# Nanobody mutations at a site on a Kaistella DUF4907 protein

A binder at this site must accommodate exposed strand backbone, aromatic side chains and acidic groups within one surface. The target is a DUF4907 domain-containing protein from an unclassified Kaistella, possibly a single domain of it. All structures and outcomes here are computed predictions, not measurements.

Target: MKKILIITTIFLTVINCKKSENSENQISENEKNILLKKIGAEIIKPAFGGKIFGNLIVLQRNPSEIYVWTTLQEFYGENNVELGTGTSLPLRINLNGNPITEDNIVNIEKPGDGSLYGEDIKKLFPENLHKKIENLPSSKVLMQMTEDVKNHPIK

Starting nanobody: QVQLVESGGGLVQAGDSLRLACAASGITSGILLQGWFRQAPGKEREYIARIEVGDGKTYYADSVKGRYTISRDNAKNTAYLQMNSLKPEDTANYYCAALLDLSTGGIYDLSAYWGQGTQVTVSS

Modelled complex:
Amino acid sequence: MKKILIITTIFLTVINCKKSENSENQISENEKNILLKKIGAEIIKPAFGGKIFGNLIVLQRNPSEIYVWTTLQEFYGENNVELGTGTSLPLRINLNGNPITEDNIVNIEKPGDGSLYGEDIKKLFPENLHKKIENLPSSKVLMQMTEDVKNHPIK
Amino acid sequence: QVQLVESGGGLVQAGDSLRLACAASGITSGILLQGWFRQAPGKEREYIARIEVGDGKTYYADSVKGRYTISRDNAKNTAYLQMNSLKPEDTANYYCAALLDLSTGGIYDLSAYWGQGTQVTVSS
Repeated sequence: MKKILIITTIFLTVINCKKSENSENQISENEKNILLKKIGAEIIKPAFGGKIFGNLIVLQRNPSEIYVWTTLQEFYGENNVELGTGTSLPLRINLNGNPITEDNIVNIEKPGDGSLYGEDIKKLFPENLHKKIENLPSSKVLMQMTEDVKNHPIK
Repeated sequence: QVQLVESGGGLVQAGDSLRLACAASGITSGILLQGWFRQAPGKEREYIARIEVGDGKTYYADSVKGRYTISRDNAKNTAYLQMNSLKPEDTANYYCAALLDLSTGGIYDLSAYWGQGTQVTVSS
């Protein structure tokens, strides 16, 4: 079940820790959980009485804000198997401290839907992220993060 | 603007039937399902029935199985709830919901929309 994945993950984690210390060390696991709790509370409503699951990818972290791509999904019904509300989008999260805590998340800004999306990406995100944001929806990285969402209930 | 409008509520006697309608308008993308929920005074909102638009499959909560039937007129984007053998415990505000797939350009978005409710009161 997870035995083969655990062995492969440990090997990849060791290699990725060395290769990705400059990029994947942008948030700790505790900081990620704090962000997901806040994101889950503000960005999605469990309209069908279900449970919210979520994950995120860090796009860029600066001292006063962090840019992420998050996927959030309500699952409802017996054994949480029915799809409810869901969203996957980039977010700007404004901060007033380090490390990230519940108390130093200032607010979360999301792009509008439909015709507002493109304008809001330009407004909310620095230009160096615009191509990455445009290309991420079709990437394997986002697909794999999205498939893993069911393993991450937001507490 | 997506809107759901319920109609057909009212005051009836135990044993009566009532038919609710939920008309969805302003739809520019696909409706995945329409469903009905109810909220009795002092209680949490309860799921009661849904119909999946693509395959027409229907699902019911145990509390209403055999007494309620959900159906849909696809041309009108309207779901109906036929309620038979009504009991005083069916008294509630009945809410229609729809789950829409608003995904565009690889941006995933399944959004729920709700009507404002219609009151059903069943007297003994």

Numbering is sequential along each chain, not by an antibody scheme. Each mutant is built from and compared with the template, the best design so far.

## Tyrosine 108 to glutamine

In CDR3, Tyr108 hydrogen-bonds to target Gln73, packs against it and Gly86, Thr87 and Ser88, and pairs with the Ser88 backbone. The predicted verdict on glutamine is neutral, and the template stays. Gln108 loses Gln73 but keeps the pairing and adds a backbone hydrogen bond with target Thr87, suggesting that the ring is dispensable.

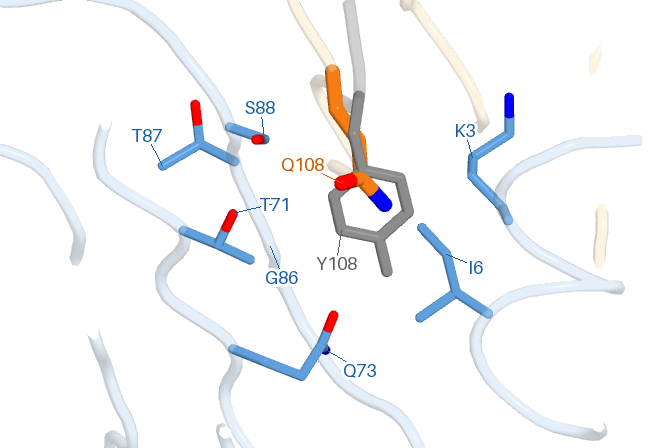
Tyrosine 108 to glutamine near target Gln73, Thr87 and Ser88, with the old side chain gray, the new one orange and target residues blue. Throughout, dashed lines are the polar contacts of just the one model drawn; the text goes by what most predictions agree on, which may be fewer bonds.

## Isoleucine 107 to leucine

Ile107 in CDR3 rests against target Trp69 and Tyr117. Carrying leucine, the binder is essentially unchanged in predicted binding, and isoleucine is retained. Leucine reaches the same rings, which appear to accept either branched hydrocarbon.

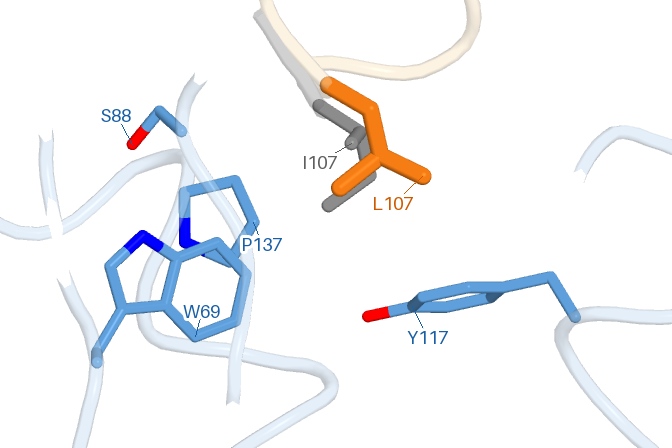
Isoleucine 107 to leucine beside target Trp69 and Tyr117.

## Glycine 105 to isoleucine and tyrosine 108 to asparagine

Gly105 in CDR3 has no persistent target contact, while Tyr108 lies along the target strand. For predicted binding, this pair is strongly detrimental and is discarded. No reliable binding geometry emerges. Replacing the flexible glycine could distort the loop, but asparagine may also contribute.

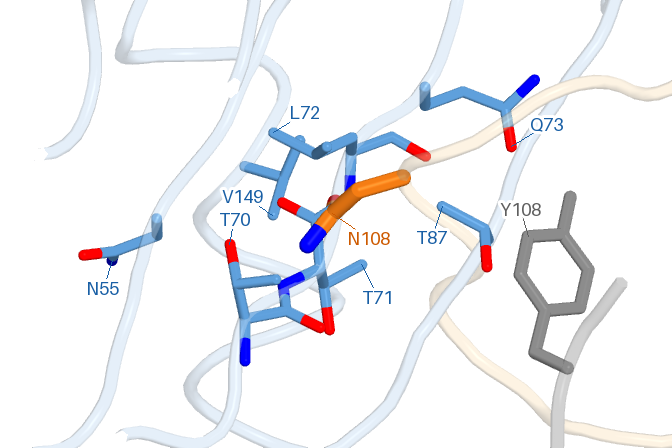
Tyrosine 108 to asparagine, overlaid on the earlier pose, near target Thr71, Gln73 and Thr87.

## Glutamate 52 to aspartate and serine 111 to arginine

Glu52 in CDR2 sits near the like-charged target Glu82, and Ser111 in CDR3 grazes target Thr85. The computed verdict is a gain, and this mutant becomes the template. The shorter Asp52 makes no lasting target contact, while Arg111 forms a salt bridge with target Asp113. Reduced repulsion and added attraction are both plausible causes, and neither is tested alone.

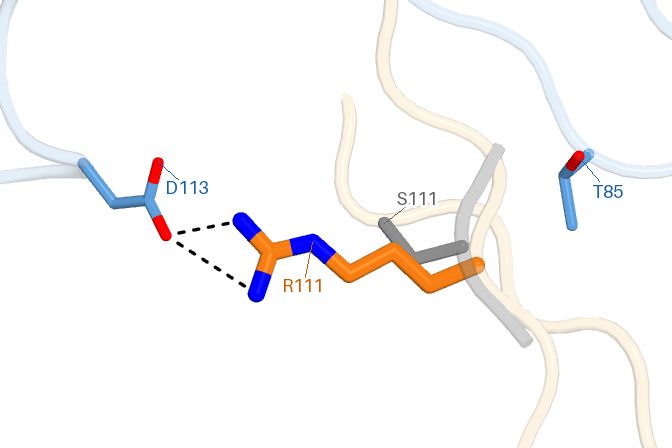
Serine 111 to arginine near target Thr85 and Asp113.

## Glycine 106 to serine and leucine 110 to isoleucine

In CDR3, Gly106 brushes target Pro137, while Leu110 contacts target Thr85 and pairs with the Gly86 backbone. With both mutations, the binder is predicted to bind less well, so neither is kept. Ser106 packs against Pro137 and Ile110 preserves leucine's contacts, but binder Arg50 loses its packing on target Glu82. These small differences do not clearly explain the loss.

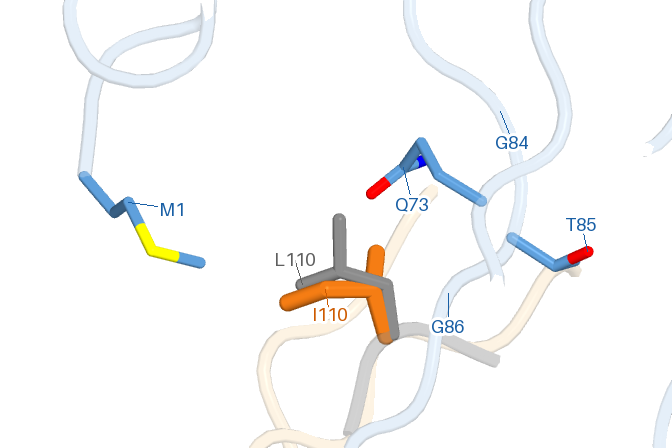
Leucine 110 to isoleucine beside target Gly84, Thr85 and Gly86.

## Tyrosine 59 to arginine

Tyr59 in CDR2 makes only glancing contact with target Glu78. For predicted binding, arginine is beneficial and joins the template. Arg59 packs against target Glu82 and forms a salt bridge with it, so charge complementarity probably drives the gain. Binder Phe37, Tyr47 and Leu99 also gain contacts with target Tyr76, Glu82 and Leu83, respectively, although binder Tyr108 loses its packing on target Gln73.

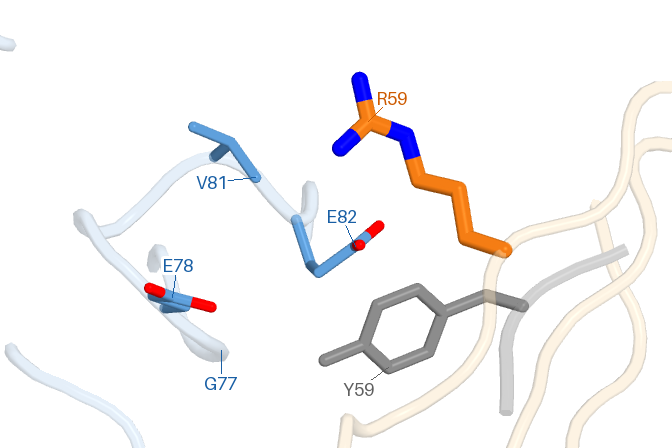
Tyrosine 59 to arginine near target Glu78 and Glu82.

## Leucine 99 to tryptophan and leucine 110 to tyrosine

In CDR3, Leu99 lies against target Phe48, Leu83 and Gly84, and Leu110 against target Leu83 and Thr85. The computed verdict is a large loss, and both leucines remain. The mutant cannot be placed on the target with confidence. Either ring, or both, may be too bulky for this patch.

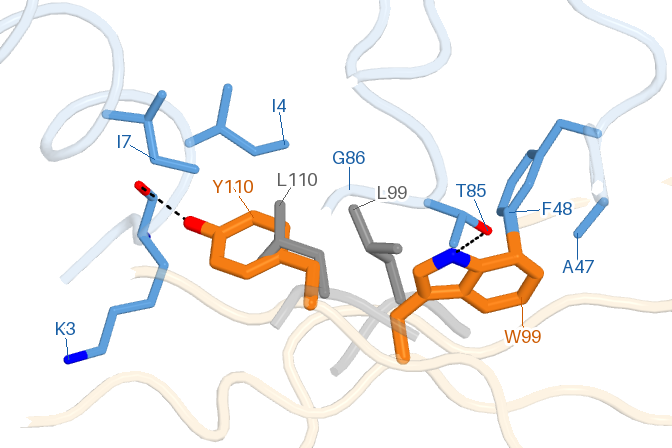
Leucine 99 to tryptophan and leucine 110 to tyrosine near target Phe48, Thr85 and Gly86.

## Aspartate 109 to proline

Asp109 in CDR3 sits close to another acid, target Asp113. Carrying proline, the binder is severely impaired in predicted binding, and the template stands. Pro109 only skims target Gly86 and Thr87. Despite some new packing nearby, binder Tyr108 loses its hydrogen bond to target Gln73 and its packing on Gly86 and Thr87. Aspartate may help shape the loop, outweighing any repulsion.

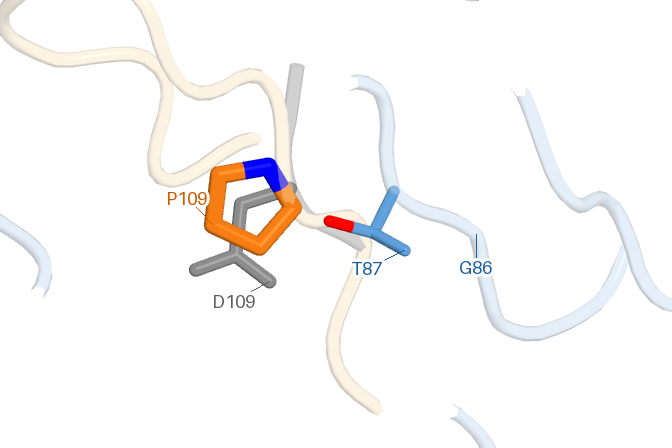
Aspartate 109 to proline beside target Gly86 and Thr87.

## Leucine 99 to aspartate

Leu99 covers target Phe48, Leu83 and Gly84. For modelled binding, aspartate is highly detrimental and is dropped. No dependable pose results. A carboxylate is costly to bury on a nonpolar patch, and this single mutation suggests that leucine's hydrophobic fit matters.

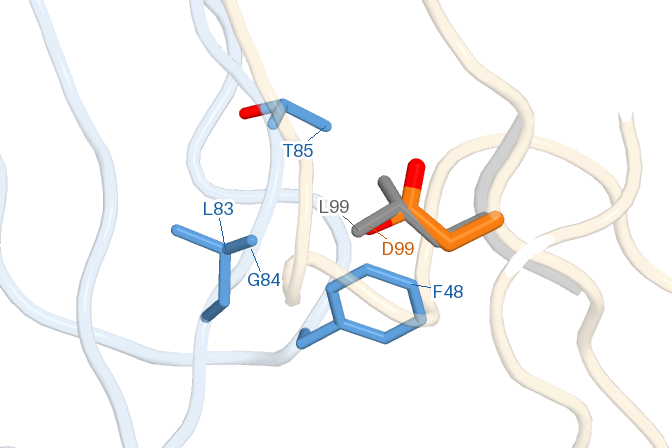
Leucine 99 to aspartate, overlaid on the earlier pose, near target Phe48, Leu83 and Gly84.

## Leucine 99 to tyrosine and leucine 110 to valine

Both leucines touch target Leu83, with Leu99 also reaching target Phe48 and Leu110 reaching target Thr85. The predicted verdict is a large loss, leaving the template unchanged. The binding geometry is again uncertain. All three replacements of Leu99 share this result, consistent with a need for a medium-sized aliphatic group, although valine's role is unresolved.

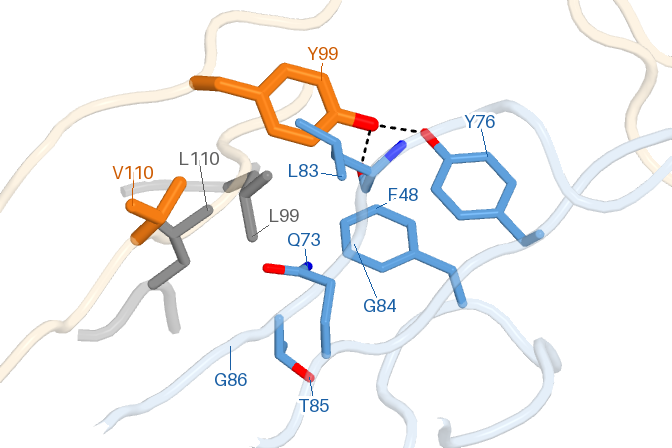
Leucine 99 to tyrosine and leucine 110 to valine near target Phe48, Leu83 and Thr85.

## Tyrosine 108 to leucine and leucine 110 to lysine

Tyr108 hydrogen-bonds to target Gln73, Leu110 contacts target Leu83 and Thr85, and both pair with the strand backbone. Carrying these mutations, the binder is impaired in predicted binding, so they are set aside. Backbone pairing survives, but Leu108 lacks the Gln73 bond, Lys110 packs only on target Gly86, and binder Leu99 trades Leu83 for Thr85. Because glutamine also forgoes the Gln73 bond without penalty, lysine is the likelier, though unproven, cause.

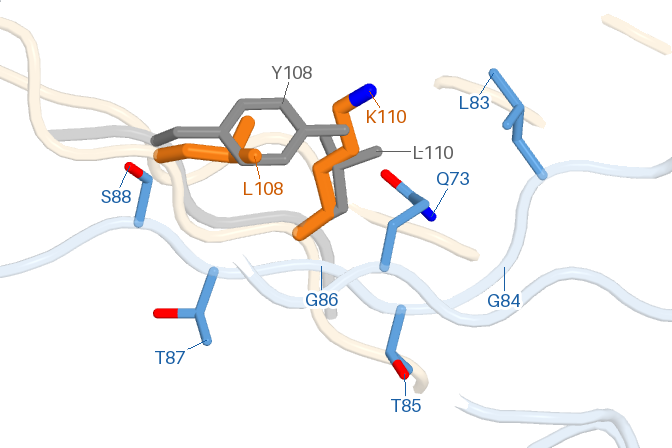
Tyrosine 108 to leucine and leucine 110 to lysine along target Leu83 to Ser88.

## Aspartate 109 to alanine

The carboxylate of Asp109 lies near target Asp113. For predicted binding, alanine is strongly detrimental, and aspartate stays. Ala109 scarcely meets target Gly86, and binder Ala97 loses contact with target Phe48. Proline's rigidity therefore seems insufficient to explain the earlier loss. The aspartate side chain itself appears important, for reasons the contacts do not reveal.

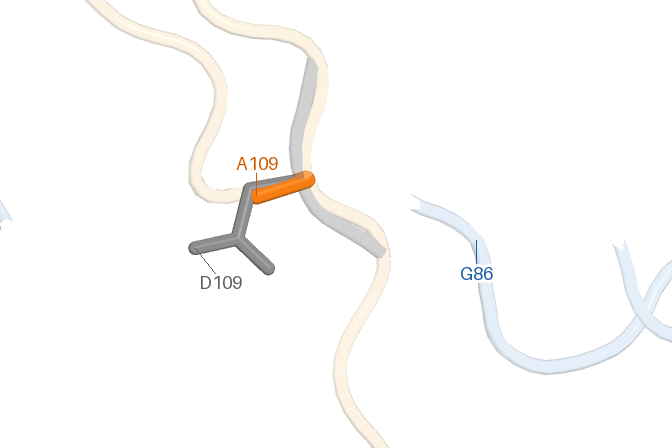
Aspartate 109 to alanine beside target Gly86.

## Leucine 33 to alanine and tyrosine 108 to glutamine

Leu33 in CDR1 lightly touches target Tyr76 and Leu83, while Tyr108 bonds to target Gln73 and follows the strand. The computed verdict is a gain, and both mutations enter the template. Ala33 has no regular target contact, and Gln108 makes backbone hydrogen bonds with target Thr87 and Ser88. Binder Arg50 gains hydrogen bonds to Tyr76 and the Leu83 backbone, binder Tyr47 reaches target Gly77, and binder Leu99 leaves Leu83. Alanine may make room for Arg50, but glutamine's neutral result comes from an earlier template, so the credit cannot be assigned.

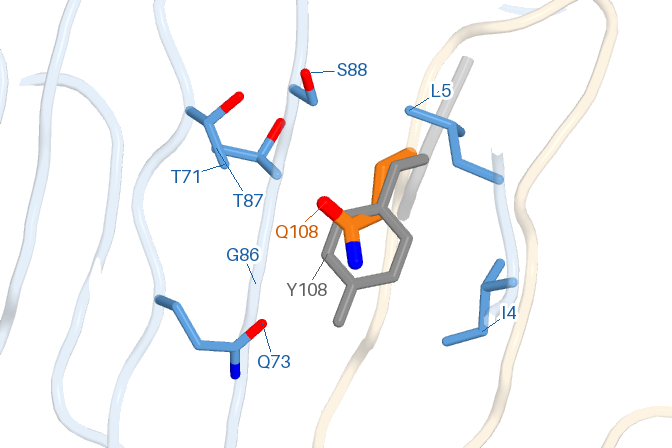
Tyrosine 108 to glutamine near target Gln73, Thr87 and Ser88.

## Glycine 106 to aspartate

Gly106 makes slight contact with target Trp69, Ser88 and Pro137. With aspartate, the binder is predicted to bind far less well, and glycine is kept. Asp106 presses against target Tyr117 and Pro137, while binder Gln108 loses its packing on target Thr87. Together with the serine mutant, this suggests that a side chain here disturbs the loop's fit.

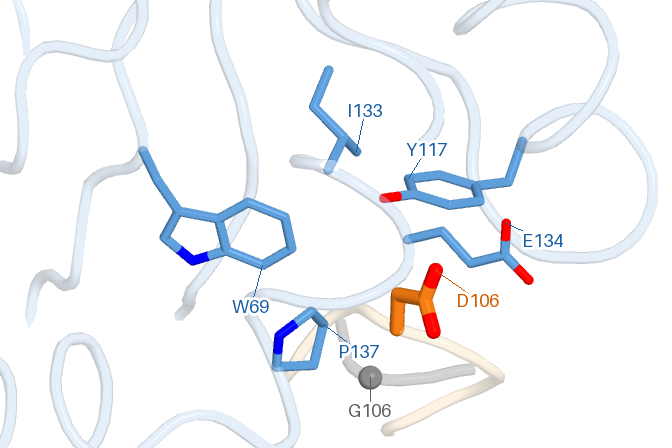
Glycine 106 to aspartate near target Trp69, Tyr117 and Pro137.

## Serine 103 to aspartate and aspartate 109 to leucine

Ser103 in CDR3 has no consistent target contact, and Asp109 remains near target Asp113. For predicted binding, the pair is severely detrimental and is not adopted. The binder shifts: Asp103 grazes target Pro137, and Leu109 packs against target Thr71, Gln73 and Thr146. Binder Phe37 and Tyr47 leave target Tyr76 for target Ala47 and Phe48, respectively. The loss fits the other replacements of Asp109, although Asp103 may contribute.

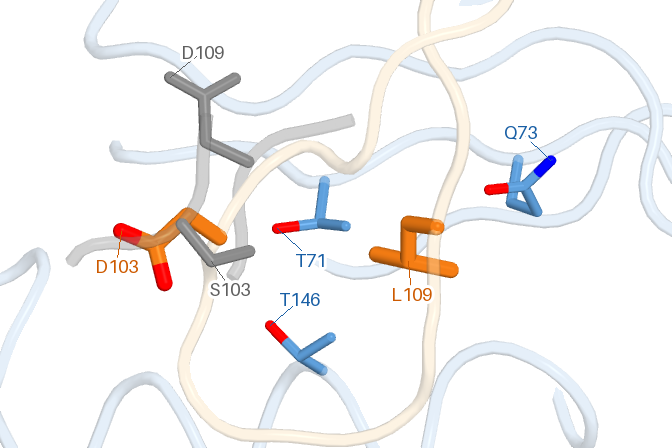
Serine 103 to aspartate and aspartate 109 to leucine, with the old binder overlaid on the new pose, near target Thr71, Gln73 and Thr146.

## The final design and what the predictions favor

The best design carries Ala33, Asp52, Arg59, Gln108 and Arg111. Its modelled interface is confident, and its predicted binding is far better than that of the starting nanobody.

Final nanobody: QVQLVESGGGLVQAGDSLRLACAASGITSGILAQGWFRQAPGKEREYIARIDVGDGKTRYADSVKGRYTISRDNAKNTAYLQMNSLKPEDTANYYCAALLDLSTGGIQDLRAYWGQGTQVTVSS

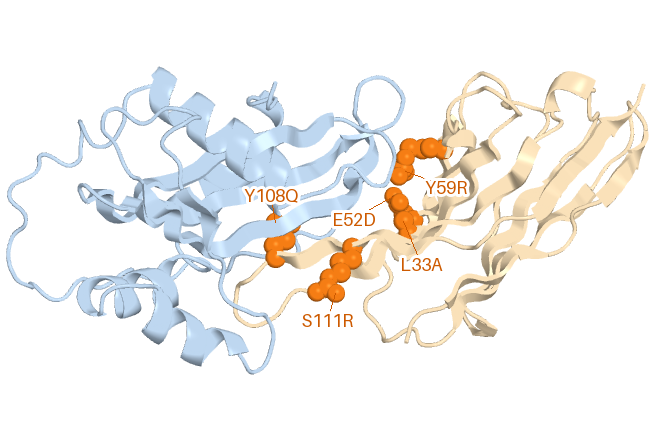
The final complex, with the target pale blue, the binder pale orange and side chains that differ from the start as orange spheres.

The predictions favor a CDR3 that pairs with the target strand, through binder position 108 at target Ser88 and position 110 at target Gly86. Tyrosine or glutamine suits 108, and leucine remains the best-supported choice at 110. Binder Leu99, aided by Phe37 and Trp114, covers target Phe48, while isoleucine or leucine at 107 meets target Trp69 and Tyr117.

Positive charge is favored opposite the target's acids, with binder Arg50 and Arg59 at Glu82 and binder Arg111 at Asp113. Shorter side chains at binder positions 33 and 52 accompany gains, though only in paired mutants.

The predictions argue against an acid at binder position 99 or 106 and, less directly, against aromatic bulk at 99 or replacing Gly105. They also favor keeping binder Asp109, since every replacement tried gives a large predicted loss despite removing a like-charge contact.